Q: What is the target?

A: It is a DUF4240 domain-containing protein from Bacillales, or possibly one domain of it. The binder is a nanobody, and its site consists mostly of helices, with some loop residues.

Q: The target sequence is: METEVLYYKKFERKVLAIDYIEWASTMLQNGISTHYLNMLASLTEPLNIFEVEEYFNRAWYELNITGPSYDESAKHYVRYLLSQIVDDPRIAIENANEVYTIVRDHFFNEEHDRWYAISEMIDDFLYGDNRDNINRSSLNQVIVQVSKQHLKTK

The starting nanobody sequence is: QVQLAETGGGLVQPGGARTLSCAASESLSNVLIIGWYRQAPGKPRELVAEIFLSRRKNYGDSLKGRFTISRDNAANTVNLQMNNLAPEDTALYYCNALFKKSDDVYDYWGQGTQVTVSS

Predicted complex (target, then binder):
């Protein structure tokens, strides 16, 4: 789990104990090792969120790095949701709706208008007249292709 | 197999205008999203403008009101009107379309047309 993705979950109050362990494991895999990173990555179930967060705070202090902003974290979390869509098109509608919410609240750019248009296609398919004459498979493929295009940009 | 053919590129002076046209080999009635991207040397490809089948139009942020996308059903084309062109608009402009064919969606790209803005 990338640092910015972890921080977005923290900002949204959705972080789980396992997320910290996955983050620590990713840091170790990328060649970054500290005492508390190794301790955190070694924790097994049952997990205690207070113990896990204490180890995270100590690891964070050891790393001496600046945390990402809320908006920076949101940008990375959008890319994370889009990569999940590409890997598993079955979650395309659910993740696209979440992407629209994030882009609406954090970004005022071309991505807002694009994901709003995708959200309109989804709503018309699920609750409207299906004016695009699209089925779920085709709608998921549209969402996958738009996600791939977004992931090719920075 | 759908073919997309861009026309209208070329050399233009700063402050000038130009219309790009994208002709599709199949009816645009099956298009879910069609639009224009551009790529300048050494830069990533970026969205210029697009039209959804719902008729919603989206534009790249840097293009604020200078560019207009439109669909011509009689000609089976999608046109990009570009006004007040500047050197930063120099790029290869691509047509892109997502076509619905039965239960599948297909992504097609044109070869591109060069727009060069010089003094």
């Amino acid at each position: 789990m990338e640092t910015e993705v972890l921080y977005y979950k923290k900002f949204e109050r959705k972080v789980l104990a396992i997320d910290y362990i996955e983050w620590a494991s990713t840091m170790l895999q990328n060649g970054i090792s500290t005492h508390y990173l190794n301790m955190l990555a070694s924790l097994t179930e049952p997990l205690n969120i207070f113990e896990v967060e204490e180890y995270f705070n100590r690891a964070w202090y050891e790393l001496n790095i600046t945390g990402p902003s809320y908006d920076e974290s949101a940008k990375h979390y959008v890319r994370y949701l889009l990569s999940q869509i590409v890997d598993d098109p079955r979650i395309a509608i659910e993740n696209a709706n979440e992407v629209y919410t994030i882009v609406r609240d954090h970004f005022f750019n071309e991505e807002h208008d694009r994901w709003y248009a995708i959200s309109e296609m989804i709503d018309d398919f699920l609750y409207g007249d299906n004016r695009d004459n699209i089925n779920r498979s085709s709608l998921n493929q549209v969402i996958v292709q738009v996600s791939k295009q977004h992931l090719k940009t920075k | 197999q759908v073919q997309l053919a861009e026309t209208g590129g070329g050399l233009v002076q700063p402050g000038g205008a130009r219309t790009l046209s994208c002709a599709a080999s199949e009816s645009l009635s099956n298009v879910l999203i069609i639009g224009w991207y551009r790529q300048a040397p050494g830069k990533p490809r970026e969205l210029v403008a697009e039209i959804f089948l719902s008729r919603r139009k989206n534009y790249g942020d840097s293009l604020k009101g200078r560019f207009t996308i439109s669909r011509d059903n009689a000609a089976n084309t999608v046109n990009l009107q570009m006004n007040n062109l500047a050197p930063e608009d120099t790029a290869l402009y691509y047509c892109n379309a997502l076509f619905k064919k039965s239960d599948d969606v297909y992504d097609y790209w044109g070869q591109g047309t060069q727009v060069t803005v010089s003094s």

Numbering each chain sequentially, without an antibody scheme, how do they meet?

A: The nanobody's CDR2 lies along the target's D113 to M121 and reaches the loop residue D132, while CDR1 touches I134 and V142. CDR3 mainly follows the helix from S138 to Q149, and the framework adds polar contacts. Every structure and every effect on binding described here comes from computation, with nothing measured.

Q: Each step alters the best design so far, the incumbent. The first substitution is L53M in CDR2, where leucine rests against the target's D132. What happens?

A: It is expected to enhance affinity, and it is kept. Methionine still touches D132. Its flexible chain may fit better, though the unchanged contact does not explain the gain.

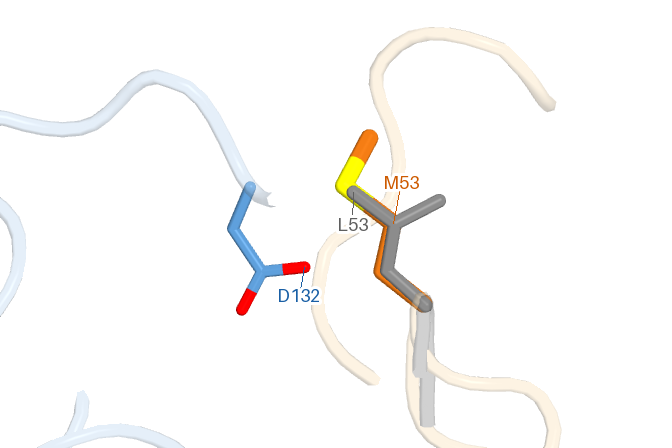
L53M beside the target's D132, with the old side chain gray, the new one orange and target residues blue. These views use one predicted model apiece and draw its polar contacts as dashes; the discussion ignores those that don't recur across predictions.

Q: V105 in CDR3 contacts the target's S138, Q141 and V142, and its backbone hydrogen bonds to Q141. What about V105G?

A: Affinity is expected to rise, so this becomes the incumbent. Glycine only grazes the target's Q141 and K148, and the binder's K100 and D103 lose hydrogen bonds. In exchange, the binder's L32 reaches S138 and Q141, and I33 reaches V142. Removing the valine apparently lets CDR1 settle against that helix.

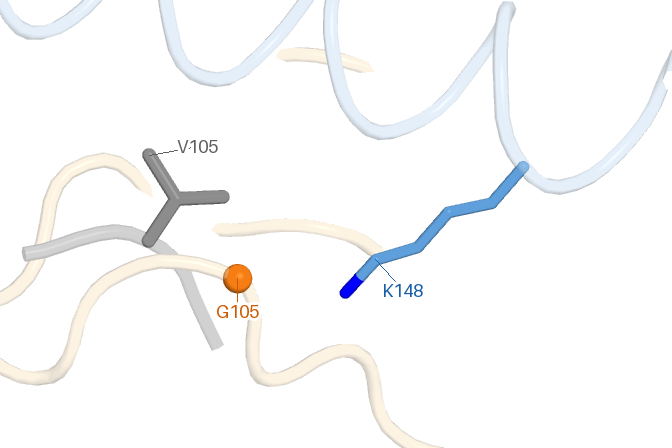
V105G with the target's K148, the old binder overlaid on the new pose.

Q: Neighboring D104 now has no consistent contact with the target. How does D104S fare?

A: It is expected to reduce affinity sharply. The variant has no reliably predicted binding arrangement, and the contacts do not say why. The aspartate might help shape CDR3.

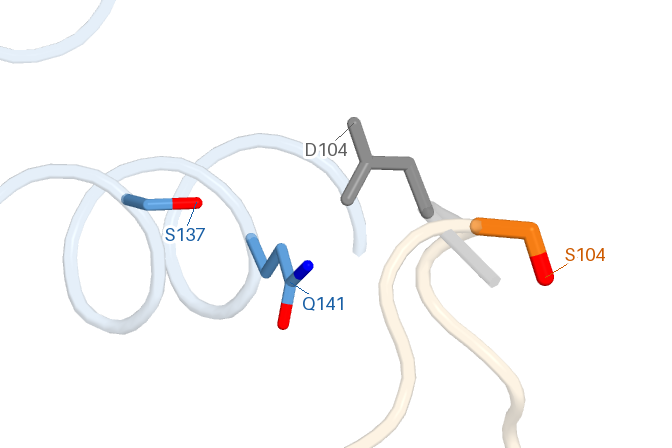
D104S with the target's S137 and Q141.

Q: N96, at the base of CDR3, lightly brushes the target's Q145 and Q149. What does N96K do?

A: A large reduction in affinity is expected. The complex can no longer be modelled with confidence. A long, charged lysine may be hard to accommodate where a compact, neutral amide sits.

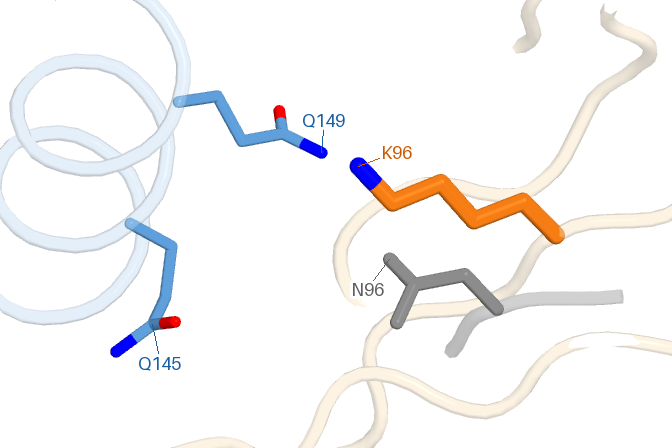
N96K with the target's Q145 and Q149.

Q: In the incumbent, M53 lies against the target's M121, D132 and I134. What follows from M53S?

A: This is expected to reduce affinity, so methionine stays. Serine hydrogen bonds to D132 but leaves M121 and I134. The binder shifts, with its L32 moving from S138 and Q141 to D132. The new hydrogen bond seems a poor trade for nonpolar contact.

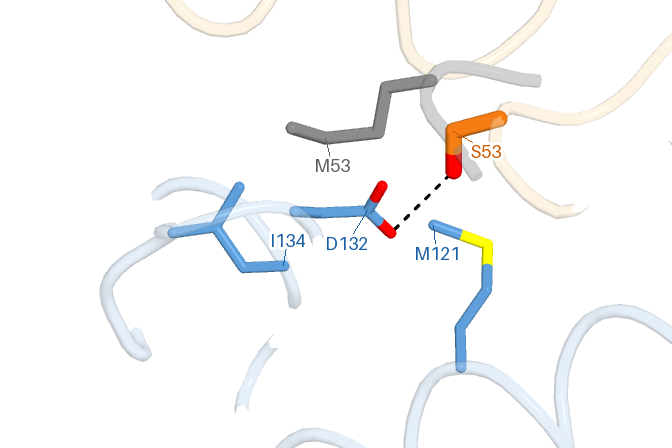
M53S with the target's M121, D132 and I134.

Q: F52 in CDR2 sits on the target's A117, I118 and M121. What is the effect of F52V?

A: Expected affinity falls steeply, and no dependable placement of the binder emerges. Valine is hydrophobic too, but probably too short to cover the surface that the ring spans.

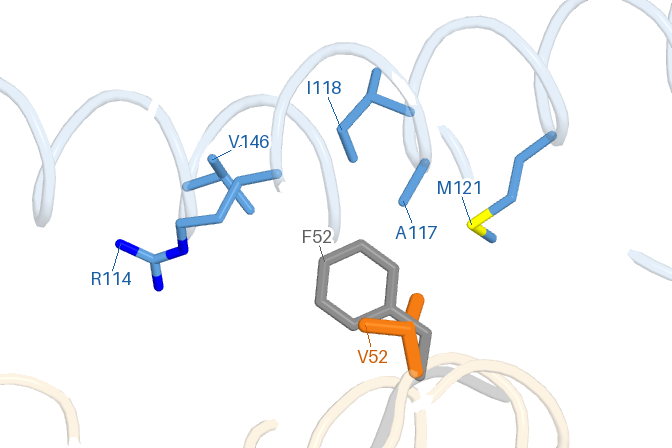
F52V overlaid on the earlier design's pose, with the target's R114, A117, I118, M121 and V146.

Q: And F52Q, replacing the same ring on the same patch?

A: It too is expected to reduce affinity greatly, and it leaves the binding arrangement uncertain. Glutamine has more reach than valine but is polar. Together, these variants suggest that the position needs both bulk and hydrophobicity.

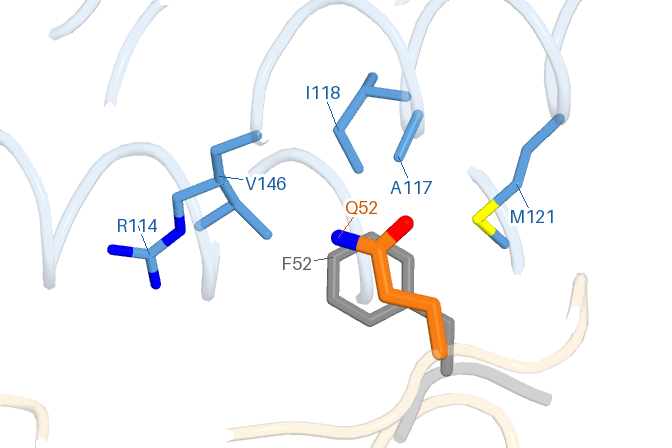
F52Q with the target's R114, A117, I118, M121 and V146.

Q: I33 in CDR1 contacts the target's V142 and Q145. How does I33V compare?

A: The expected reduction in affinity is large. No convincing complex is predicted, although the side chain is only one carbon smaller. The fit against this helix may depend on isoleucine's full length.

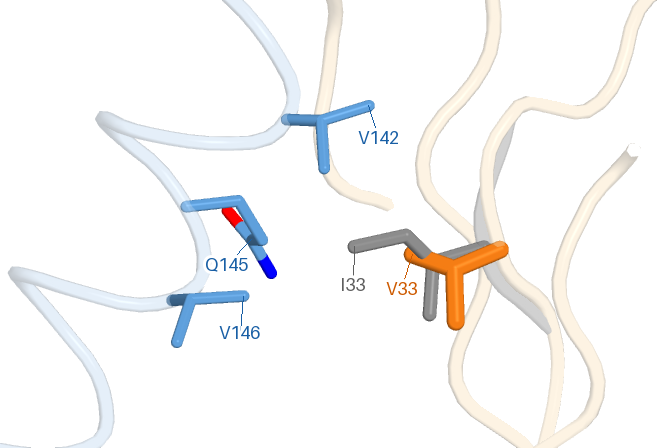
I33V overlaid on the earlier design's pose, with the target's V142, Q145 and V146.

Q: S54 in CDR2 just skims the target's M121 and D132. What comes of S54N?

A: The substitution is expected to enhance affinity and is carried forward. Asparagine makes fuller contact with M121, and the binder's R55 gains a salt bridge to D132. The slightly longer side chain may fill a gap and help position its neighbor.

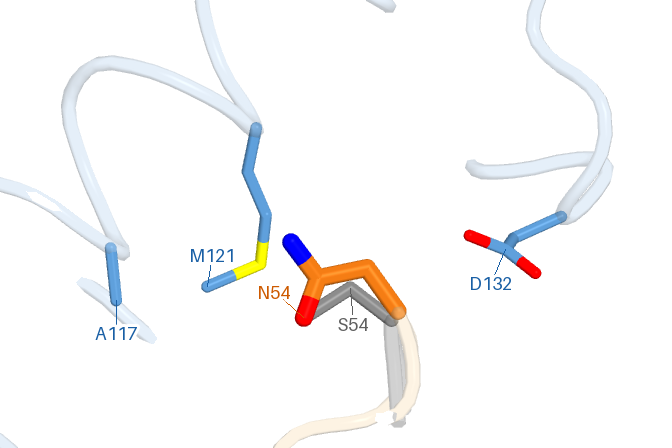
S54N with the target's A117, M121 and D132.

Q: With N54 now resting on the target's M121, what does N54Y give?

A: Lower affinity is expected, so asparagine remains. Tyrosine loses M121 and only grazes D132, while the binder's framework L47 loses contact with E110. The space seems to suit an intermediate size, with serine too short and tyrosine too bulky.

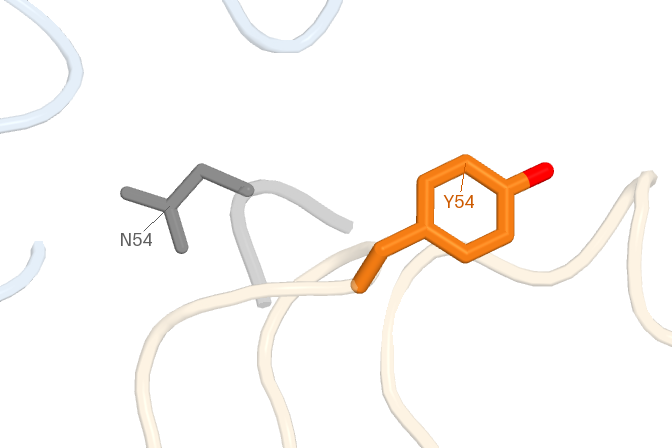
N54Y with the old binder overlaid on the new pose and no target residue near enough to draw.

Q: K100 in CDR3 makes only glancing contact with the target's S138 and Q141. What about K100M?

A: It is expected to reduce affinity substantially. Methionine does settle against S138, while the binder's L47 again loses E110. These changes hardly explain so large a drop. Lysine's positive charge may matter near the target's acidic loop.

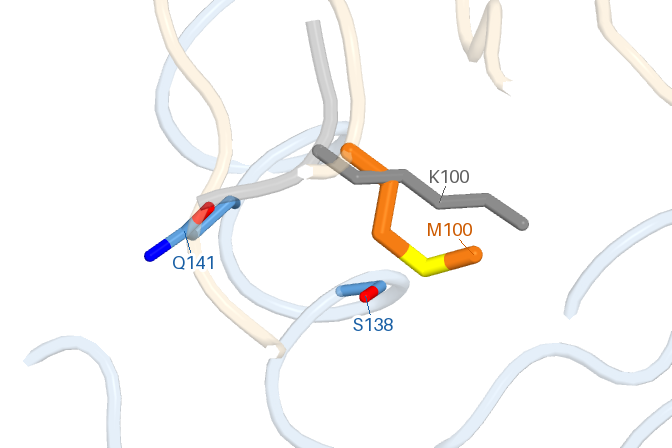
K100M with the target's S138 and Q141.

Q: D107, also in CDR3, lies against the target's Q145 and hydrogen bonds to it. How does D107L turn out?

A: Affinity is expected to drop heavily. The binder adopts a different orientation, with leucine only brushing V142 and Q145. Leucine's side chain cannot hydrogen bond, so the substitution probably removes a polar anchor for CDR3.

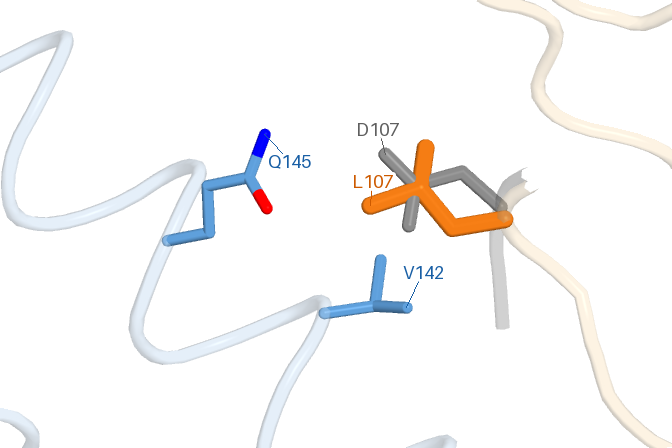
D107L with the target's V142 and Q145, the old binder overlaid on the new pose.

Q: Back in CDR1, I33 still meets the target's V142 and Q145. What does I33S do?

A: A severe reduction in affinity is expected, with no trustworthy model of the complex. Serine and valine both shorten this side chain, so lost nonpolar bulk is the likely common cause.

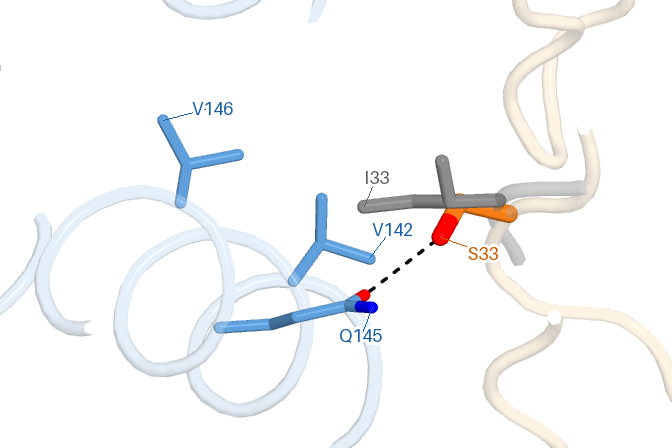
I33S with the target's V142, Q145 and V146.

Q: R56 in CDR2 lies along the target's Y116 and A117 and forms a salt bridge with E120. What is the result of R56V?

A: It is expected to leave affinity about unchanged, and the incumbent stands. Valine retains only a faint contact with A117. The binder also loses the Y37 hydrogen bond to R114, the L47 contact with E110 and the N54 contact with M121. The contacts do not explain why this costs so little.

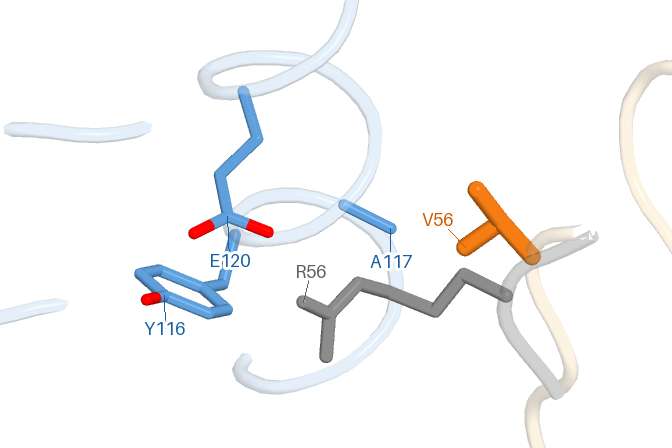
R56V with the target's Y116, A117 and E120.

Q: N58 in CDR2 touches the target's R114. What happens with N58S?

A: Enhanced affinity is expected, making this the new incumbent. Serine contacts both D113 and R114. The binder's F52 trades I118 for R114 and V142, and N54 gains a hydrogen bond to the backbone of A117. The smaller side chain plausibly lets CDR2 sit more snugly.

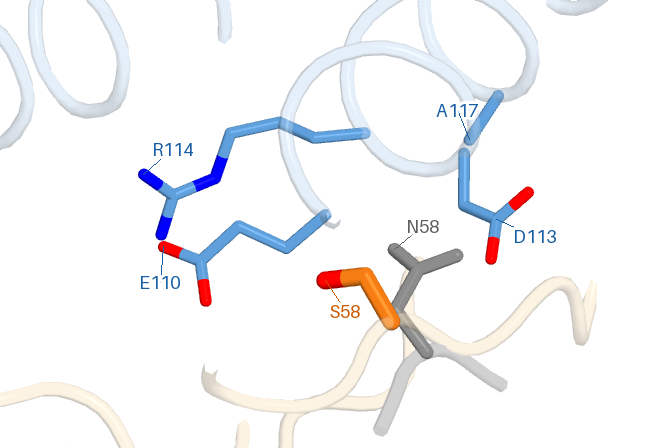
N58S with the target's E110, D113, R114 and A117.

Q: In this incumbent, R56 contacts the target's Y116, A117 and E120, keeping its salt bridge. What does R56V do here?

A: This time it is expected to reduce affinity sharply. Valine makes no lasting contact, the binder's N54 loses A117 and M121, and F52 loses V142. The binder's R55 also comes near the like-charged R131 of the target. The arrangement reached with S58 seems to depend on the arginine, so a substitution tolerated in one background can be costly in another.

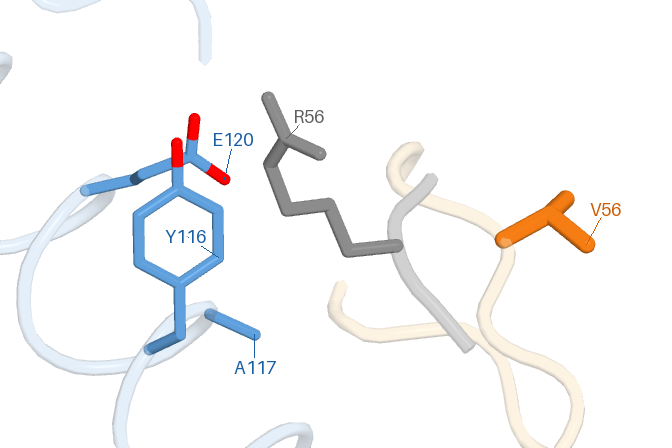
R56V with the target's Y116, A117 and E120.

Q: L98 in CDR3 rests against the target's Q141 and Q145. How does L98E fare?

A: Expected affinity is much reduced. Glutamate keeps Q145 but loses Q141. The binder's F52 regains I118, but L32 loses S138, M53 loses D132, and framework K64 loses its salt bridge to D113. A charge is probably unwelcome where leucine covers the helix, and the disturbance appears to spread.

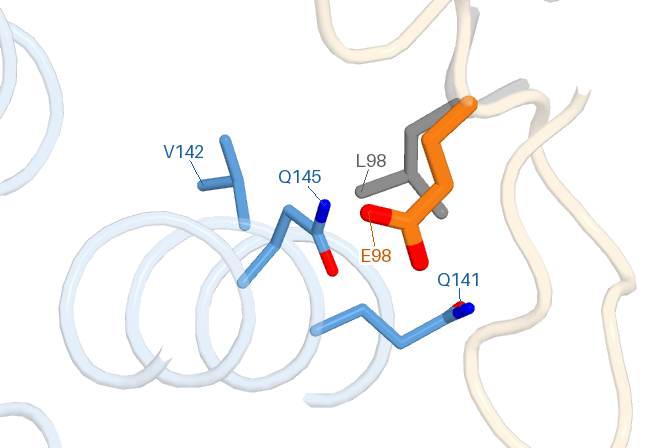
L98E with the target's Q141, V142 and Q145.

Q: E50 in CDR2 forms a salt bridge with the target's R114. What about E50Q?

A: Little change in affinity is expected, so the glutamate stays. Glutamine gives up the bridge and hydrogen bonds to the target's Q149. The binder's Y59 backbone gains a hydrogen bond to R114, and N96 gains one to Q145, while F52, S58 and D61 lose some contact. The gains and losses seem to balance.

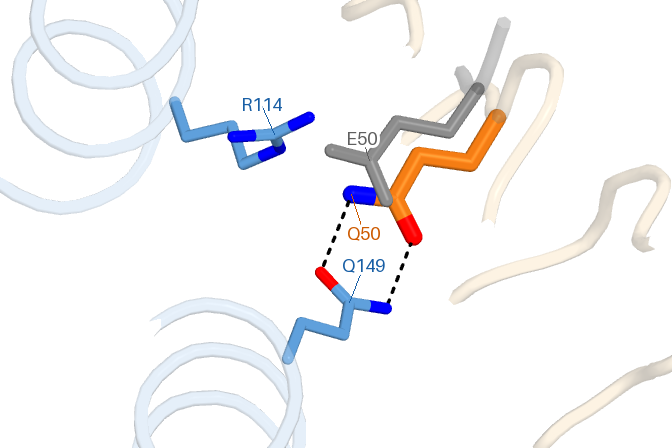
E50Q with the target's R114 and Q149.

Q: Which design is best overall?

A: The one carrying L53M/S54N/N58S/V105G. It is expected to enhance affinity greatly over the start, and its interface is predicted with confidence.

Its sequence is: QVQLAETGGGLVQPGGARTLSCAASESLSNVLIIGWYRQAPGKPRELVAEIFMNRRKSYGDSLKGRFTISRDNAANTVNLQMNNLAPEDTALYYCNALFKKSDDGYDYWGQGTQVTVSS

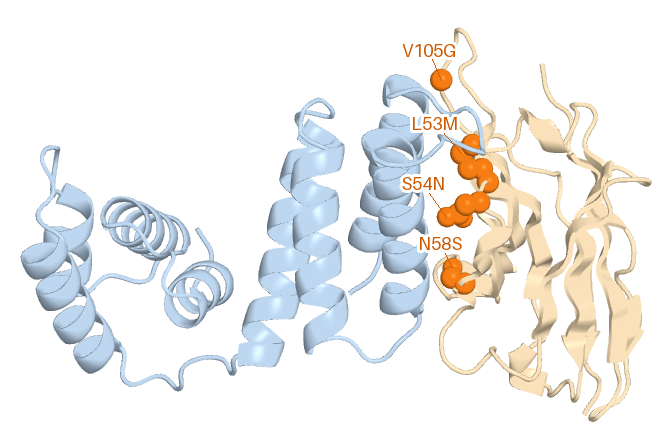
The whole final complex, with the target pale blue, the binder pale orange and side chains that differ from the start shown as orange spheres.

Q: What does this target want from a binder?

A: The predictions favor a well-filled nonpolar center. On the binder, that means a large hydrophobic ring at 52 over the target's A117, M121, V142 and V146, and a long nonpolar chain at 53 against M121 and I134. Isoleucine at 33 and leucine at 98 cover the helix bearing Q145.

Around that center, they favor a modest amide at 54, arginine at 56 facing the target's E120, and aspartate at 107 bonding to Q145. Serine at 58 and glycine at 105 seem to let neighboring residues seat better. Position 50 accepts glutamate or glutamine.

They disfavor shrinking 33, 52 or 53, and introducing tyrosine at 54, lysine at 96 or glutamate at 98. They also favor keeping K100 and D104, whose replacement is predicted to be costly even when they make little direct contact with the target.